The starting design is a 70-residue minibinder that lays two helices across the strands and a helix of its target, the small ribosomal subunit protein uS5 from Pseudomonadota. All structures and binding effects described here are predicted by computation rather than measured at the bench.

Target sequence: MARVEKNQAGDEYIEKLVAVNRVAKVVKGGRQFGFTALTVVGDGRGKVGFGYGKAREVPVAIQKAMQAARKNLSTVSLKNATLHYAVSGRHGATRVHMQPAADGTGLIAGGGMRAVFECAGVRNVLAKSYGSRNPINIVRATMNALNSAQSPDDIAAKRGKSVEEILGQ

Starting binder: DDDDELEEIIKILLKIIKFLKQAIGIVKERIKEGRDGDENEELLELLEEVFKQYIKMLKEYIALKKKQKQ

Predicted complex (target, then binder):
């Protein structure tokens, strides 16, 4: 049990690299290369964000992406390390669908979606992406879907009732 | 002191090396799947070279730290 406190005392985010690419820029005198990185960070307890960074060197691009992700955190509502109910999300030409799963199912999802779930603290989920396989669009669509999920608090506010009334006391 | 500075530098290098391993893994998987072959092979070659440079740098700082303690 002391190990749990040590892990929490680190207050470190879970950090995942989703994509890295080299990009070419035409400048005076020829071609110059740069790098882009897409990252996801989260606390494993509902906070998750993503970031995109660009630099002349890969480590710098990754660091910039990690910094951007930490400034772009959302809190998502989970139940027993899974979703409350099935949701969908879209960004650009990408659509995602995700649904809750029982303990022991694990993360059944493609790479970009999986990174978001891991960082958010989702342990069980079934998810699929459709359309464009652009990792940025997949991550954004996944975040849009997660942010659209209504918690009992959201449902209570929508109906003009307390959370206790919704949950049946 | 100087020992704390070397320790911090070594921690930073280890973190960079960890992310370079992840980047190499991502690009290797793309190549295995047959995506954008020439571009990804060039990127992999570059990432492996950068990785070697950081491993060398890490080894140099670890050796320097050992000399300071002796």
């Amino acid at each position: 049990m002391a190990r749990v406190e040590k892990n929490q005392a680190g207050d470190e985010y879970i950090e995942k690299l989703v994509a890295v690419n080299r990009v070419a820029k035409v400048v005076k005198g020829g071609r110059q290369f740069g790098f882009t990185a897409l990252t996801v960070v989260g606390d494993g307890r509902g906070k998750v964000g993503f970031g995109y960074g660009k630099a002349r060197e890969v480590p710098v691009a990754i660091q910039k992406a990690m910094q951007a992700a930490r400034k772009n955190l959302s809190t998502v509502s989970l139940k027993n390390a899974t979703l409350h109910y099935a949701v969908s999300g879209r960004h650009g030409a990408t659509r995602v669908h995700m649904q809750p799963a029982a303990d022991g199912t694990g993360l059944i999802a493609g790479g970009g979606m999986r990174a978001v779930f891991e960082c958010a603290g989702v342990r069980n989920v079934l998810a699929k992406s459709y359309g464009s396989r652009n990792p940025i669009n997949i991550v954004r669509a996944t975040m849009n879907a997660l942010n659209s999920a209504q918690s009992p608090d959201d449902i209570a506010a929508k109906r003009g009732k307390s959370v206790e009334e919704i949950l049946g006391q | 002191d100087d020992d704390d500075e070397l320790e911090e530098i070594i921690k930073i290098l280890l973190k960079i090396i960890k992310f370079l391993k992840q980047a190499i893994g991502i690009v290797k998987e793309r190549i295995k799947e047959g995506r954008d072959g020439d571009e990804n092979e060039e990127l992999l070659e570059l990432l492996e070279e950068v990785f070697k440079q950081y491993i060398k740098m890490l080894k140099e700082y670890i050796a320097l730290k050992k000399k300071q303690k002796q």

Along the binder's first helix, Ile16 rests on target Pro59, Phe19 on target Glu15, Ile62 and Met66, and Ile26 on target Leu17 and Val18. Binder Gln22 and Arg30 hydrogen-bond to the target backbone, while binder Lys15 forms a salt bridge with target Glu15.

On the binder's second helix, Glu39 and Glu42 pair with target Arg22, and Leu43 and Leu46 meet target Phe35. Binder Leu47 and Tyr54 lie against target Val58 and Pro59, respectively. This design is the initial running best, and all mutations are in the binder.

## Variant 1

Ile26Gly + Leu46Phe gives a large predicted loss, with no reliable binding pose. Glycine removes the side chain that covers target Leu17 and Val18 and may loosen the helix, while phenylalanine adds bulk beside target Phe35.

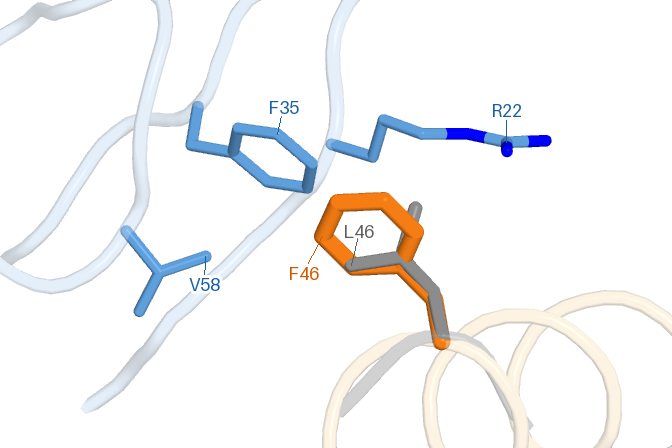
Leu46Phe near target Arg22, Phe35 and Val58, with the old side chain gray, the new one orange and target residues blue. These views use one predicted model apiece and draw its polar contacts as dashes; the text counts only contacts that most of the models share.

## Variant 2

Leu20Lys + Val27Ala is strongly disfavored by the calculation. Originally, binder Leu20 only grazes target Val58 and Pro59, and binder Val27 just reaches target Val20. The variant cannot be placed with confidence, perhaps because lysine brings charge to a nonpolar patch or because the original residues support the binder's own fold.

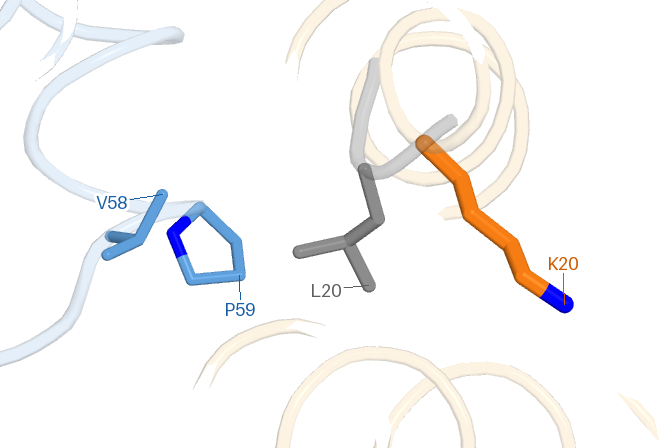
Leu20Lys beside target Val58 and Pro59.

## Variant 3

With Ala23Gly + Leu47Glu, predicted affinity is much lower. Binder Ala23 starts in light contact with target Leu17 and Val20, and binder Leu47 sits against target Val58. No dependable pose emerges, but burying a carboxylate against valine would be costly, and glycine tends to destabilize helices.

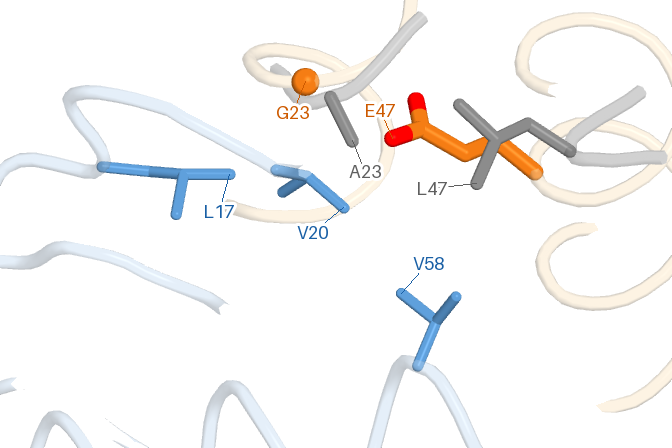
Ala23Gly and Leu47Glu with target Leu17, Val20 and Val58.

## Variant 4

Arg30Ile + Leu43Gly comes out far behind in the prediction, and its placement is uncertain. Isoleucine cannot reproduce the arginine's hydrogen bonds to target Asn21 and the backbone of target Val20. Glycine has no side chain to offer target Phe35, so either change could be responsible.

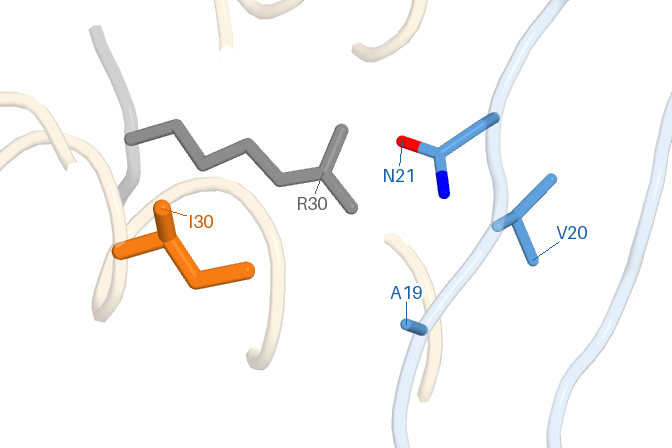
Arg30Ile beside target Ala19, Val20 and Asn21.

## Variant 5

Leu43Gly + Tyr54Phe brings a large predicted loss and leaves no convincing pose. Phenylalanine retains the ring that lay on target Pro59, making removal of the leucine beside target Phe35 the likelier cause, although neither mutation is tested alone.

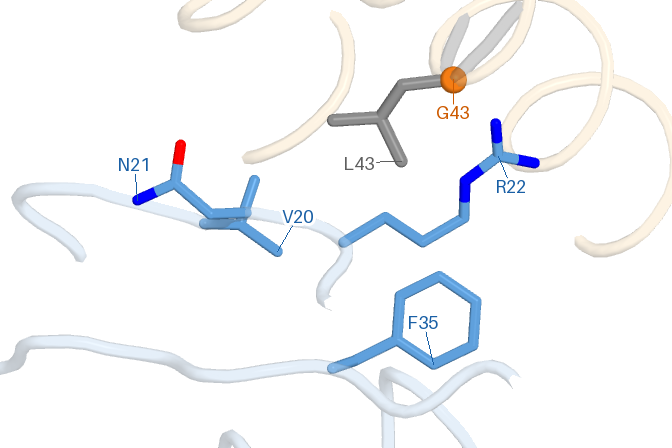
Leu43Gly, laid onto the earlier design's pose, with target Val20, Asn21, Arg22 and Phe35.

## Variant 6

For Phe19Leu + Ala23Thr, predicted affinity is far lower. Leucine may fall short of the surface that the ring covers on target Glu15, Ile62 and Met66. Threonine, branched at its beta carbon, suits a helix less well than alanine. Without a trustworthy pose, both explanations are tentative.

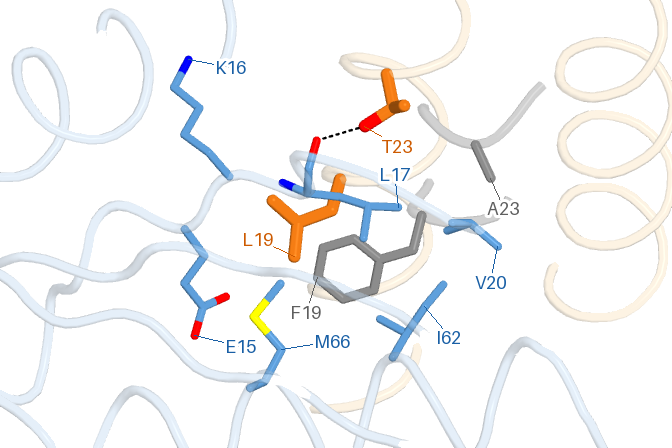
Phe19Leu and Ala23Thr among target Glu15, Leu17, Val20, Ile62 and Met66.

## Variant 7

Leu43Ile + Leu46Val is heavily disfavored by the calculation, which settles on no clear binding arrangement. Both leucines facing target Phe35 give way to beta-branched residues. These are still hydrophobic, suggesting that shape or helix preference also matters here.

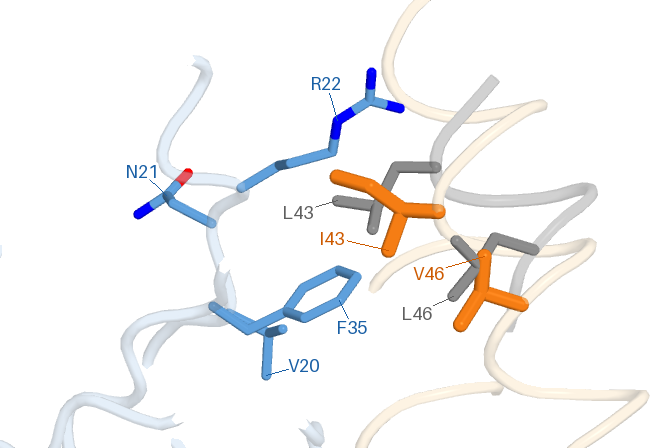
Leu43Ile and Leu46Val with target Val20, Asn21, Arg22 and Phe35.

## Variant 8

Ile16Tyr + Ile26Tyr falls far behind in the prediction. The isoleucines originally touch target Pro59 at one site and target Leu17 and Val18 at the other. A rigid aromatic ring may fit poorly in either place, but the modelled complex is too uncertain to show this.

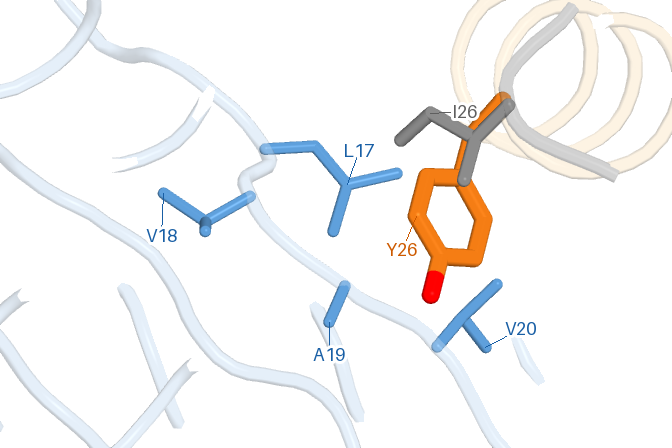
Ile26Tyr beside target Leu17, Val18, Ala19 and Val20.

## Variant 9

Ile26Gly + Leu47Ile produces a predicted loss. Binder position 26 gives up target Leu17 and Val18 and keeps no stable contact, while position 47 switches from target Val58 to Val20. Binder Ala23 now settles against target Val20, and binder Leu46 against target Arg22. These additions apparently do not compensate for the lost packing.

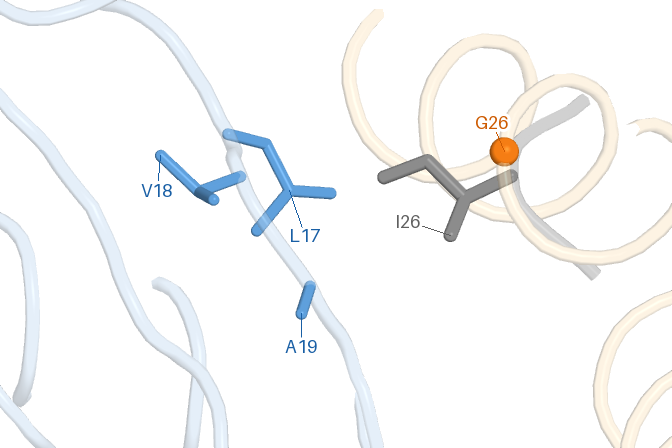
Ile26Gly with target Leu17, Val18 and Ala19.

## Variant 10

With Phe19Tyr + Leu46Phe, predicted affinity is lower. The tyrosine stays on target Ile62 and Met66 and hydrogen-bonds to target Glu15. The new phenylalanine keeps contact with target Phe35, and binder Leu20 closes onto target Val58.

Binder Lys15, however, loses its salt bridge to target Glu15, along with its unfavorable closeness to target Arg70. Trading an ion pair for a hydrogen bond may contribute to the loss.

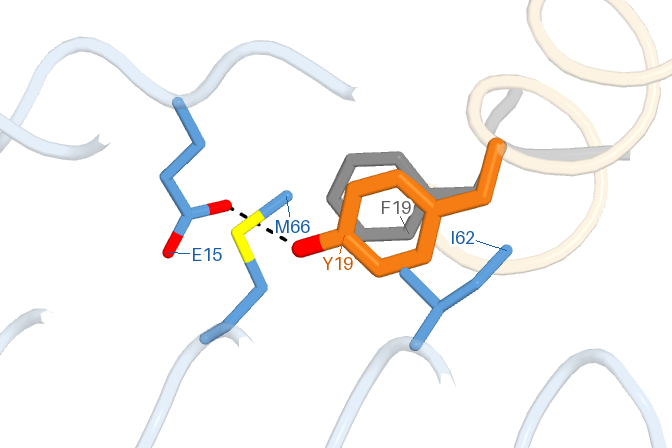
Phe19Tyr with target Glu15, Ile62 and Met66.

## Variant 11

Ala23Phe + Leu47Ile leads to a large predicted loss, with no credible pose. The same isoleucine allows a defined complex in variant 9, so suspicion falls on the phenylalanine, which may crowd target Leu17 and Val20 where alanine only brushes them.

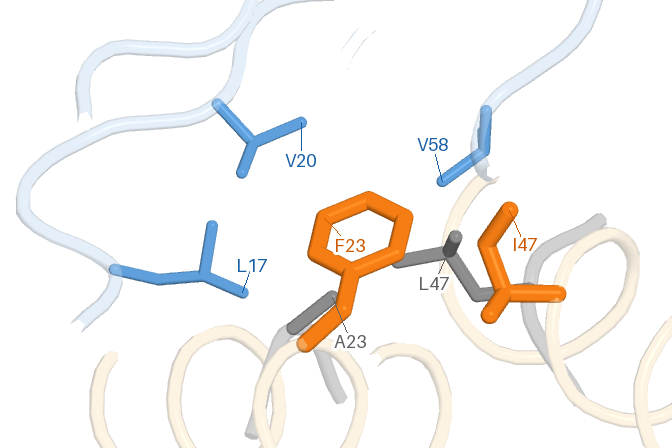
Ala23Phe and Leu47Ile near target Leu17, Val20 and Val58.

## Variant 12

Phe19Ile + Gln22Ser is strongly disfavored by the calculation, and its contacts are unresolved. Binder Gln22 originally lies against target Leu17 and hydrogen-bonds to its backbone. Serine is probably too short to do both, and isoleucine may lack the reach to cover target Ile62 and Met66.

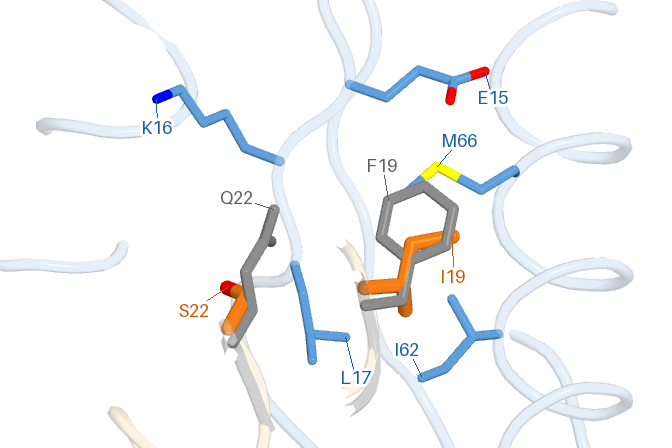
Phe19Ile and Gln22Ser with target Glu15, Lys16, Leu17, Ile62 and Met66.

## Variant 13

Val27Ile + Glu42Tyr comes out behind in the prediction. Isoleucine, like valine before it, hardly meets target Val20. Tyrosine leans on target Arg22 where glutamate formed a salt bridge, suggesting that charge is more useful than bulk at this position.

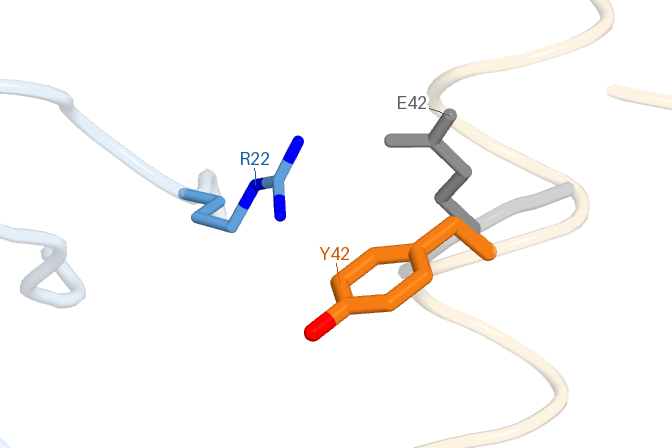
Glu42Tyr beside target Arg22.

## Variant 14

For Leu20Ile + Ala23Val, predicted affinity is much lower, and no reliable pose is found. The original residues only skim target Leu17, Val20, Val58 and Pro59, so their contacts do not explain the result. Two new beta-branched residues a turn apart may strain the helix.

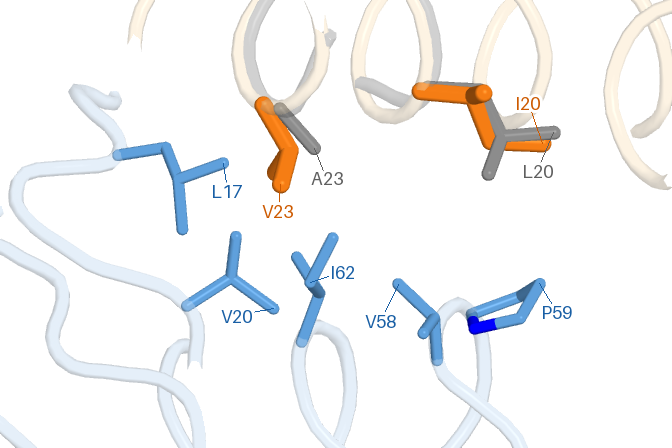
Leu20Ile and Ala23Val, laid onto the earlier design's pose, with target Leu17, Val20, Val58, Pro59 and Ile62.

## Variant 15

Lys15Arg + Leu43Phe gives a predicted gain over the starting design and becomes the running best. Arginine preserves both the salt bridge to target Glu15 and the nearness to positively charged target Arg70.

Where leucine met target Phe35, phenylalanine also reaches target Val20, Asn21, Arg22 and Val58. The broad ring plausibly fills space left open over the strands, although a contribution from arginine cannot be excluded. Both mutations are carried forward.

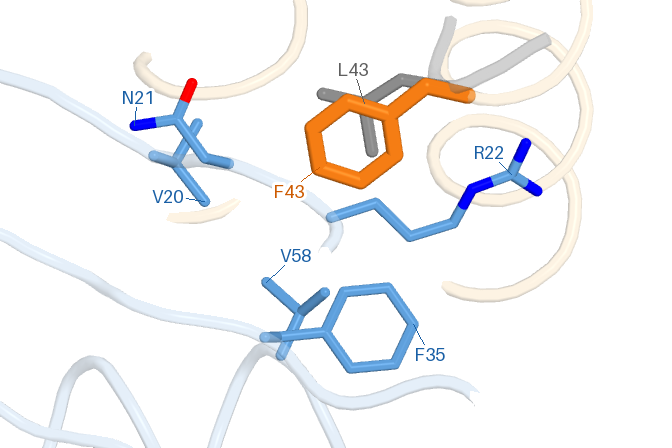
Leu43Phe among target Val20, Asn21, Arg22, Phe35 and Val58.

## Variant 16

Ile16Met + Phe19Met comes out ahead of variant 15 in the prediction, and both mutations are kept. Binder Met16 retains target Pro59 and adds target Ile62. Binder Met19 retains target Glu15, Ile62 and Met66 and adds target Leu17, while binder Phe43 loses touch with target Val58.

Long, unbranched and flexible, methionine may adapt well to the junction between the target's helix and strand. The separate effects of the two mutations are unknown.

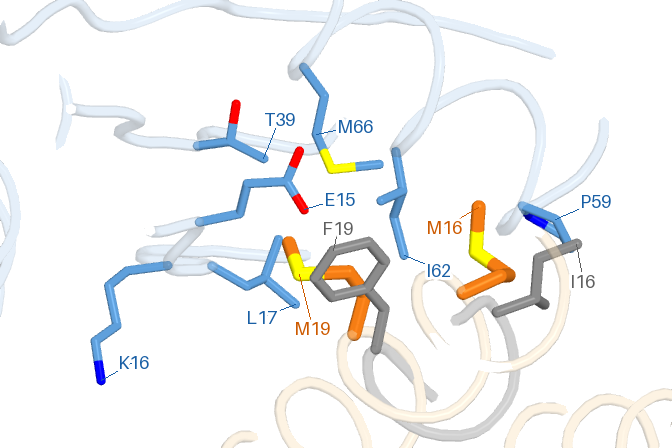
Ile16Met and Phe19Met with target Glu15, Leu17, Pro59, Ile62 and Met66.

## What the target wants

The overall best is variant 16, carrying Lys15Arg + Ile16Met + Phe19Met + Leu43Phe. It shows a large predicted gain over the start, and its interface is modelled with confidence.

Final binder: DDDDELEEIIKILLRMIKMLKQAIGIVKERIKEGRDGDENEEFLELLEEVFKQYIKMLKEYIALKKKQKQ

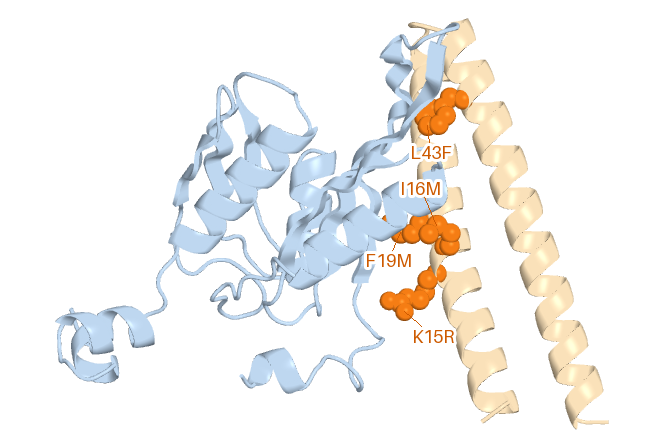
The final complex, with the target pale blue, the binder pale orange and side chains that differ from the start as orange spheres.

The predictions favor a hydrophobic center with enough reach to span the target's helix and strands. That means flexible methionines at binder positions 16 and 19 around target Ile62, and an aromatic ring at binder position 43 beside target Phe35. Binder Ile26, Leu46 and Leu47 supply aliphatic packing against target Leu17, Phe35 and Val58, respectively, while binder Val50 and Tyr54 cover target Pro59.

Around this center, the favored design keeps long polar side chains, binder Gln22 and Arg30, to hydrogen-bond with the target backbone. It also matches charges, with a positive residue at binder position 15 for target Glu15 and a negative one at position 42 for target Arg22. The starting salt bridge from binder Glu39 is absent from the final model.

Because the mutations come in pairs, the cautions are inferences. The calculation disfavors variants that replace binder Ala23, put glycine at position 26 or 43, bring charge to position 20 or 47, or swap interface leucines for beta-branched residues. It favors extending nonpolar contact while preserving the polar anchors around it.